Reading nanobody mutations against a bacterial N-acetyltransferase domain-containing protein

Target sequence: MTFWTAWDGDALLGCGALKSLGADHGEIKSMRTARAHLRKGVPQAVLTVLLNEAERRGYARINLETGSSPAFLPAHALYARNGFARCGPFGDYLPNAFSVFMSKALPVRPAW

Starting nanobody, numbered sequentially along its chain: EVQLVESGGGLVQAGGSLRLSCVASGIDVEKNSLAWYRQPPGNERDWVATILQKYTFYADSVKGRFTVSRDNAKNTLYLQMNSLEPEDTATYYCWDSNSQIWGQGTLVTVSS

Predicted structure:
Amino acid sequence: MTFWTAWDGDALLGCGALKSLGADHGEIKSMRTARAHLRKGVPQAVLTVLLNEAERRGYARINLETGSSPAFLPAHALYARNGFARCGPFGDYLPNAFSVFMSKALPVRPAW
Amino acid sequence: EVQLVESGGGLVQAGGSLRLSCVASGIDVEKNSLAWYRQPPGNERDWVATILQKYTFYADSVKGRFTVSRDNAKNTLYLQMNSLEPEDTATYYCWDSNSQIWGQGTLVTVSS
């Protein structure tokens, strides 16, 4: 599992992680933005870097789990405008009322 | 045509420092997501650090020791590597996410 921390100089702005699920699948985990830096484009920047790496790894699909409460509506919107759509649980996840699962297909590059 | 040319690699003792450079042509380092990767001998290419606009991103293993930066006037990406350890021994590559182009790499060897 690879962790990304986003910085502006010595200031930690946010983070995210990318985990292999095997069989050309990845999972985005641990997406967070520091409270003082909300609305500064940090979540989009982290997501862009994670998606670029997922594409470089040759993943065919990338999944995530996020919260279901209204506090997570901005995250849902971010993921949706980046091509994620709702899906069922994946990997070892079970359905539950506190989680939303989303998935995005990635372009498959020729091997090399 | 996009071209990335790395330099600055060499042999250094553990605890030492090196600064790598990546001179870009055909892209604008200010606008693109640019990254450093490394490939240890006999291993896969691993992500090290990324710069996107004002944001910098680091792998956990290098945060606090490595600093990615750029000089927009010289269209050059840098990696300052401090407190080097033998595990940092690798060929270091510059990568542009938009074009998916790699540089040729520059070898860093850290002796114990």
């Amino acid at each position: 599992m690879t962790f990304w921390t986003a910085w502006d100089g010595d200031a930690l702005l946010g983070c995210g992680a990318l985990k292999s699920l095997g069989a050309d699948h990845g999972e985005i985990k641990s997406m967070r933005t520091a409270r003082a830096h909300l609305r500064k484009g940090v979540p989009q920047a982290v997501l862009t870097v994670l998606l670029n790496e997922a594409e470089r790894r040759g993943y065919a699909r990338i999944n995530l789990e996020t919260g279901s409460s209204p506090a997570f509506l901005p995250a849902h919107a971010l993921y949706a405008r980046n091509g994620f759509a709702r899906c069922g649980p994946f990997g070892d996840y079970l359905p539950n009322a506190f989680s939303v699962f989303m998935s995005k297909a990635l372009p498959v590059r020729p091997a090399w | 045509e996009v071209q990335l040319v790395e330099s600055g690699g060499g042999l250094v003792q553990a605890g030492g420092s090196l600064r790598l450079s990546c001179v870009a042509s055909g892209i604008d380092v200010e606008k693109n997501s640019l990254a450093w990767y490394r490939q240890p001998p006999g291993n896969e290419r691993d992500w090290v650090a990324t710069i996107l606009q004002k944001y910098t991103f680091y792998a956990d293993s290098v945060k606090g020791r490595f600093t990615v930066s750029r000089d927009n006037a010289k269209n050059t990406l840098y990696l300052q590597m401090n407190s080097l350890e033998p595990e940092d021994t690798a060929t270091y590559y510059c990568w542009d996410s938009n074009s998916q182009i790699w540089g040729q790499g520059t070898l860093v060897t850290v002796s114990s």

All structures and outcomes described here are computed, and none has been measured.

1. What happens when the nanobody's CDR2 takes Y to W at position 55? The candidate ranks lower than the starting design, which remains the incumbent. Y55 lies against the target's L13, V42 and A45 and hydrogen bonds to the backbone of target K40. Tryptophan keeps the nonpolar contacts and spreads onto K40 and G41, but loses the hydrogen bond. The broader ring may simply fit this corner less well.

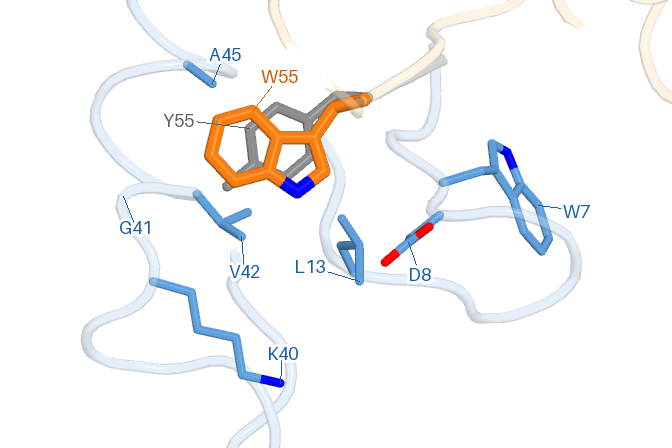
Y to W at position 55 near target L13, K40, V42 and A45, with the old side chain gray, the new one orange and target residues blue. Dashes in these pictures mark polar contacts in a single prediction; only those that persist from model to model count as bonds in the text.

2. How does the nanobody fare with S to L at position 33, in CDR1, and L to F at position 52, in CDR2? It ranks about level with the incumbent, so neither mutation is kept. S33 only grazes the target's N52, whereas leucine rests on T48, V49 and N52 of the same helix. The nanobody's F52 meets target A45 and T48, just as L52 does. The extra contact brings no net gain, though opposing effects could be cancelling.

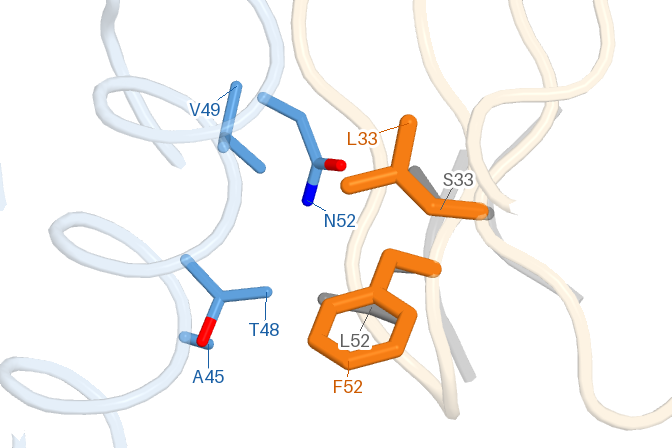
S to L at position 33 and L to F at position 52, with target A45, T48, V49 and N52.

3. Does Y to W at position 58, in CDR2, change the ranking? It stays essentially where it was, and the incumbent stands. Either ring leans on W7, in a strand of the target. The larger one finds no new partner, which may be why it adds nothing.

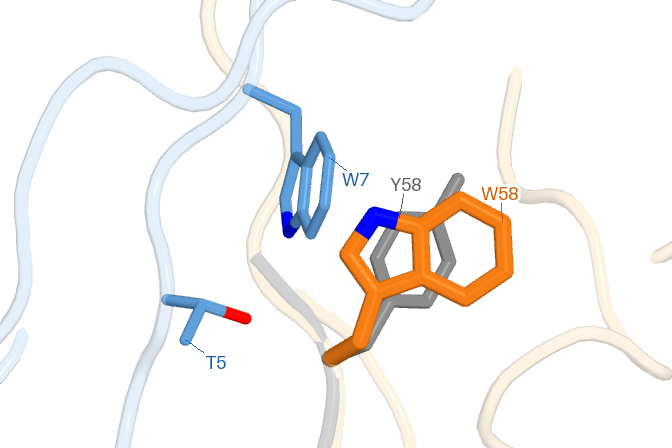
Y to W at position 58, beside target T5 and W7.

4. What about Y to H at position 55? This candidate ranks far lower and is discarded. No reliable binding pose is predicted, so there are no new contacts to compare with tyrosine's. Histidine is smaller and more polar, and probably makes a poor cover for the greasy patch formed by the target's L13, V42 and A45.

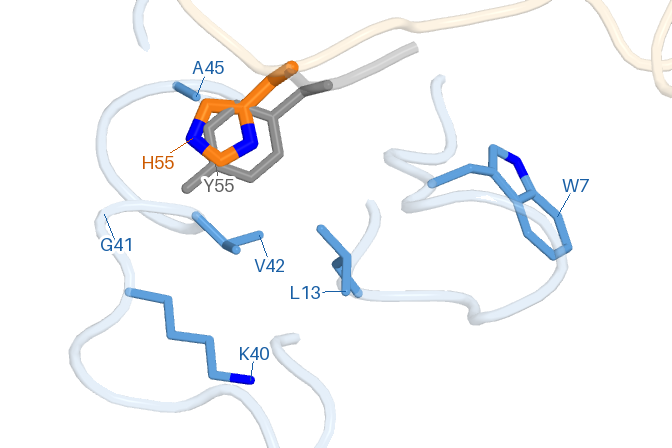
Y to H at position 55, with target L13, K40, V42 and A45.

5. Where do K to R at position 54 and Y to F at position 55, both in CDR2, leave the design? Together they rank higher, and the candidate becomes the incumbent. K54 hardly reaches the target's W7 and D8, while R54 hydrogen bonds to the backbone of target K40, a role that belonged to Y55. F55 keeps hold of target L13, V42 and A45 and adds G41, and the nanobody's F57 gains contact with target T5. Arginine seems to take over the polar job while the ring does the nonpolar one, but neither mutation can be credited alone.

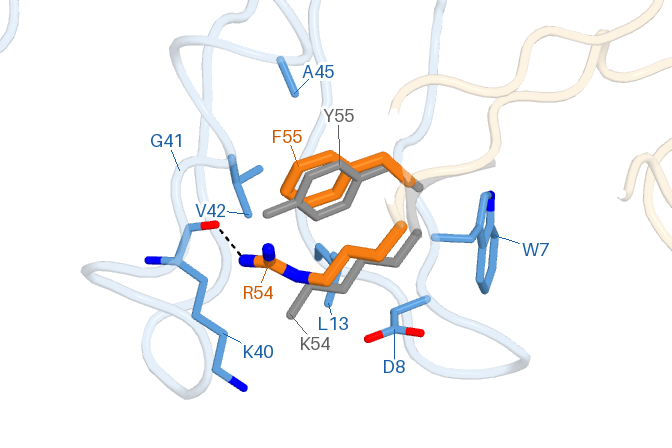
K to R at position 54 and Y to F at position 55, near target W7, D8, L13, K40, V42 and A45.

6. What comes of pairing L to T at position 52 with F to H at position 57, again in CDR2? The pair ranks far lower, and both are dropped. In the incumbent, L52 rests on the target's A45 and T48, and F57 bridges a target strand (W4, T5, A6) and helix (A45, V46, V49). The candidate yields no trustworthy pose. Both mutations make a largely nonpolar contact more polar, so either or both could be responsible.

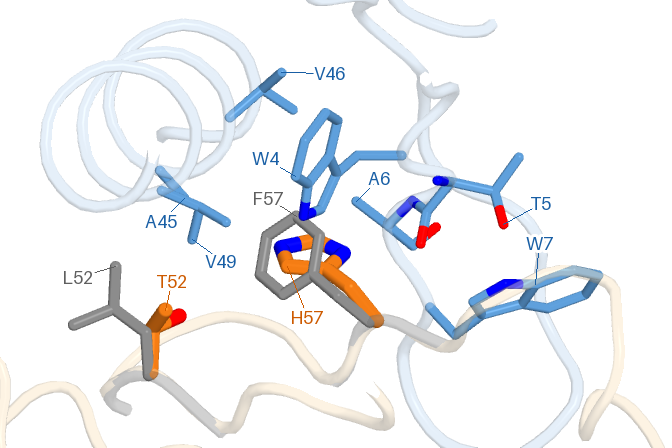
L to T at position 52 and F to H at position 57, laid onto the incumbent's pose near target W4, A6, A45, V46 and V49.

7. Does T to S at position 56, in CDR2, make a difference? The ranking hardly moves, and threonine stays. The main chain of T56 hydrogen bonds to the main chain of the target's W7, and serine preserves that link while losing an additional hydrogen bond to the W7 backbone. The main-chain pairing, which needs no particular side chain, appears to be the part that matters.

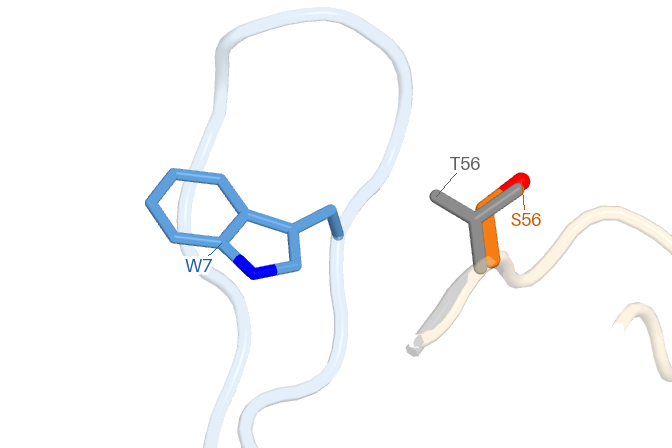
T to S at position 56, next to target W7.

8. How does L to W at position 52 turn out? Far lower is where it ranks, so the incumbent keeps leucine. The snug contact with the target's A45 and T48 gives way to a prediction with no dependable pose. Phenylalanine was tolerated here alongside the mutation at position 33, which suggests that the space against the helix takes a single ring but not tryptophan's fused pair.

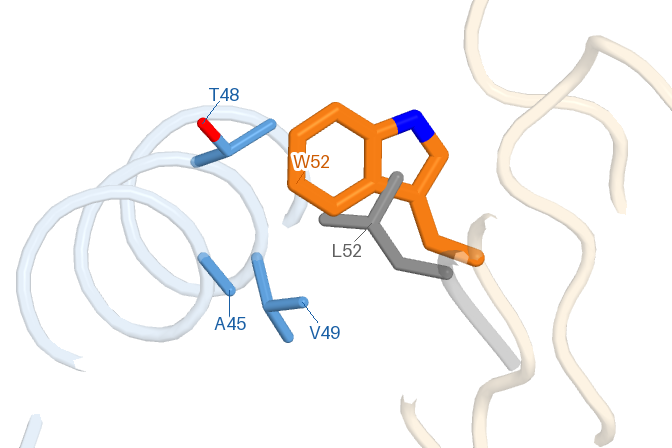
L to W at position 52, facing target A45, T48 and V49.

9. What follows from F to L at position 57? The candidate ranks far lower and is set aside. No convincing pose emerges to replace the one in which F57 spans the target's strand and helix. Leucine is also hydrophobic, so greasiness alone does not seem to be enough. The groove between target W4 and V46 probably calls for the reach and flat face of the ring.

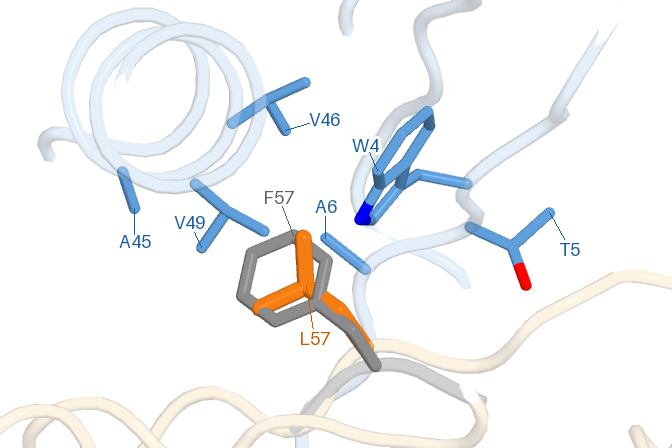
F to L at position 57, among target W4, T5, A6, A45, V46 and V49.

10. And what of F to L at position 55? It ranks lower, leaving phenylalanine in place. F55 covers the target's L13, G41, V42 and A45, but leucine reaches only V42. Its neighbours suffer too: R54 loses its hydrogen bond to target K40, T56 its additional bond to target W7, and F57 its contact with target T5. A new hydrogen bond from the nanobody's Q100 to target R109 does not make up the difference. The ring may help seat the whole loop.

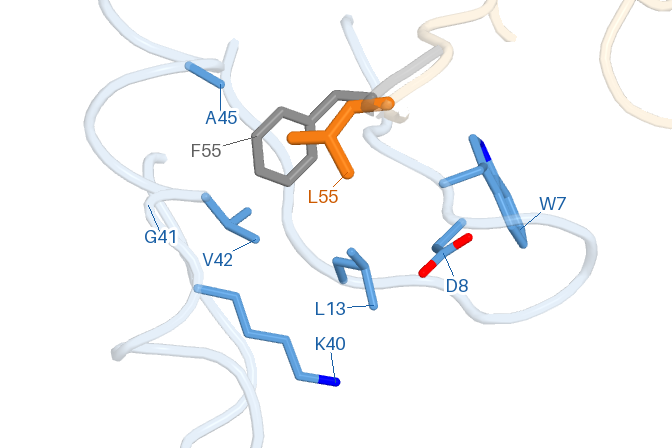
F to L at position 55, with target W7, L13, K40, G41, V42 and A45.

11. What is the effect of T to I at position 50, in CDR2? This candidate ranks higher and takes over as the incumbent. Threonine scarcely brushes V49 on the target's helix, whereas isoleucine settles against it. Isoleucine keeps threonine's branched shape but replaces the hydroxyl with a longer hydrocarbon arm, which plausibly closes a gap beside the nonpolar valine.

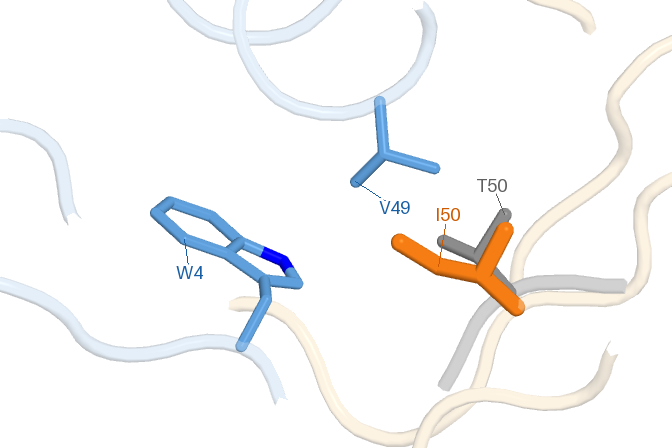
T to I at position 50, near target W4 and V49.

12. How does S to A at position 97, in CDR3, compare? It ranks higher, and alanine is carried forward. Serine both touches and hydrogen bonds to N52 on the target's helix, and alanine keeps only the touch. The contacts do not explain the gain. One possibility is that the bond never repaid the cost of taking the hydroxyl out of water.

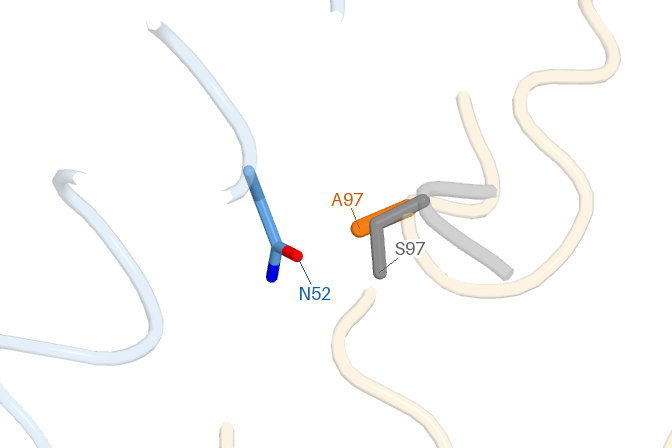
S to A at position 97, beside target N52.

13. What does Y to P at position 58 do? The candidate ranks lower, so the incumbent is unchanged. By now Y58 makes only glancing contact with the target's T5 and W7. Proline sits more firmly on W7, but the nanobody's T56 loses its additional hydrogen bond to that residue's backbone. Since serine at position 56 shed the same bond without penalty, this is a doubtful explanation. Proline's rigid backbone may be awkward in the present sequence.

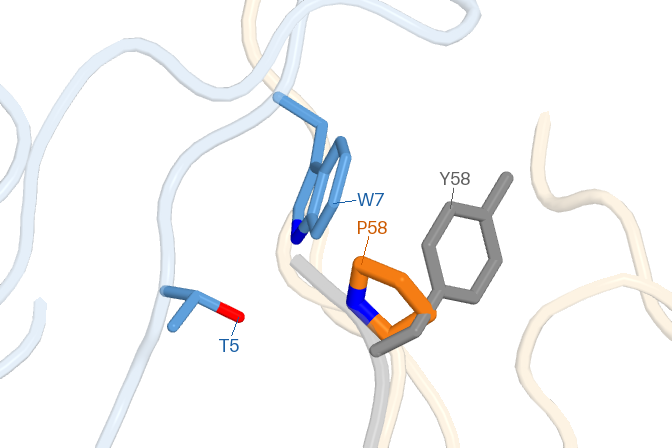
Y to P at position 58, with target T5 and W7.

14. Where does a candidate with R to K at position 54 and F to P at position 57 land? It ranks far lower, and neither mutation survives. R54's bond to the target's K40 and F57's broad contact are both altered at the source, and no credible pose is found. Lysine was compatible with a pose in the starting design, so proline is the likelier cause, although this pair cannot prove it.

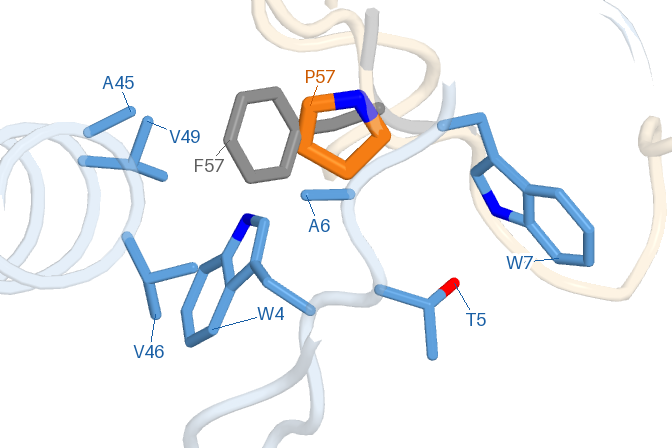
F to P at position 57, laid onto the incumbent's pose near target W4, A6, W7, A45, V46 and V49.

15. Does Y to V at position 58 shift anything? The candidate ranks about the same and is not adopted. Valine, like tyrosine, only skims the target's T5 and W7. Elsewhere, the nanobody's Q100 gains a hydrogen bond to target R109, and T56 loses its additional one to target W7. Position 58 apparently has no need of an aromatic ring.

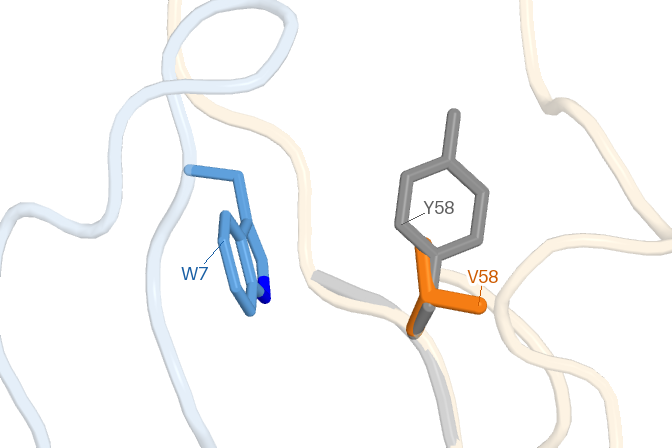
Y to V at position 58, next to target W7.

16. How does the design respond to F to N at position 57? It ranks far lower, and the incumbent holds. The prediction cannot place this candidate on the target with any certainty. A small polar amide is probably ill suited to the nonpolar surface that F57 covers, including the target's W4, A6, V46 and V49. Every replacement tried here, alone or paired, has had the same result.

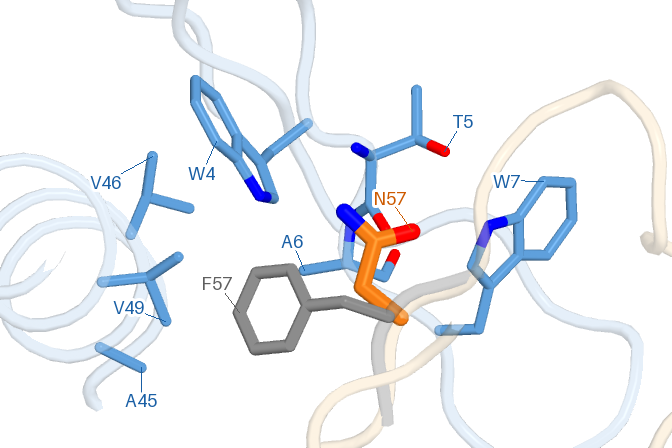
F to N at position 57, laid onto the incumbent's pose among target W4, A6, A45, V46 and V49.

17. What happens when T to K at position 56 is combined with Y to P at position 58? The combination ranks higher and becomes the incumbent. K56 retains the main-chain pairing with the target's W7, though not threonine's additional bond, and P58 rests on W7 where tyrosine only grazed it. Proline alone ranked lower, so lysine changes the result in this setting. It is never tested by itself, however, and the contacts do not show why it helps or whether it needs the proline.

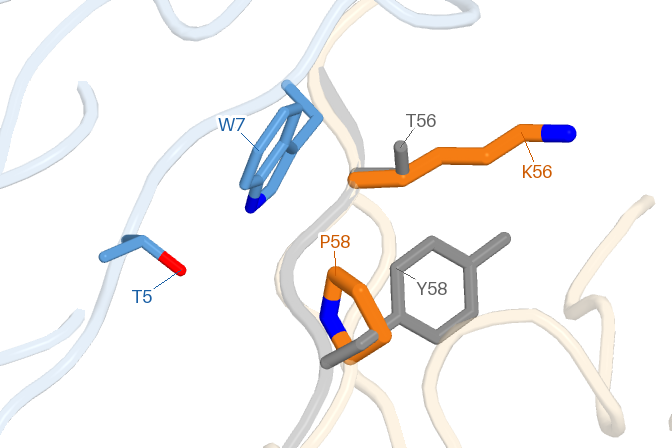
T to K at position 56 and Y to P at position 58, beside target T5 and W7.

That candidate is the best overall. It carries I50, R54, F55, K56, P58 and A97, ranks far higher than the starting design, and has a confidently predicted interface.

Final sequence: EVQLVESGGGLVQAGGSLRLSCVASGIDVEKNSLAWYRQPPGNERDWVAIILQRFKFPADSVKGRFTVSRDNAKNTLYLQMNSLEPEDTATYYCWDANSQIWGQGTLVTVSS

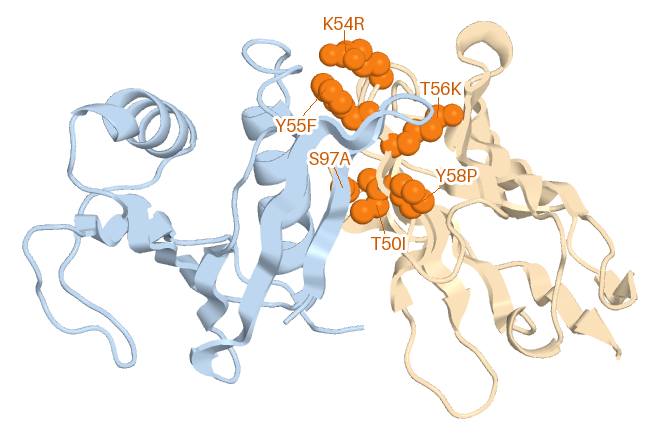
The whole final complex, with the target pale blue, the nanobody pale orange and the side chains that differ from the start as orange spheres.

Against this target, the predictions favor a CDR2 that fits closely over the nonpolar surface between strand and helix. They favor phenylalanine at nanobody position 57, in the groove from target W4 to V49, and at position 55, over target L13, V42 and A45, with R54 bonding to the target's K40 backbone. Medium-sized hydrophobic side chains suit positions 50 and 52 against the helix. Position 56 supplies a main-chain link to target W7, with lysine favored in combination with P58, and a small nonpolar side chain suits position 97 beside target N52.

Other nanobody residues support the modelled interface but were never varied. W47 lies on target T2 and W4, and K63 on target W7. Y37 hydrogen bonds to target E53 and R56, while W95 and W102 also lean on R56. S99 and Q100 reach target R109, and Q100 bonds to the helix backbone as well.

The predictions argue against replacing F57, against tryptophan at position 52 or 55, against histidine or leucine at position 55, and against proline at position 58 while threonine remains at 56. They favor a well-matched shape over added bulk or a hydrogen bond kept for its own sake.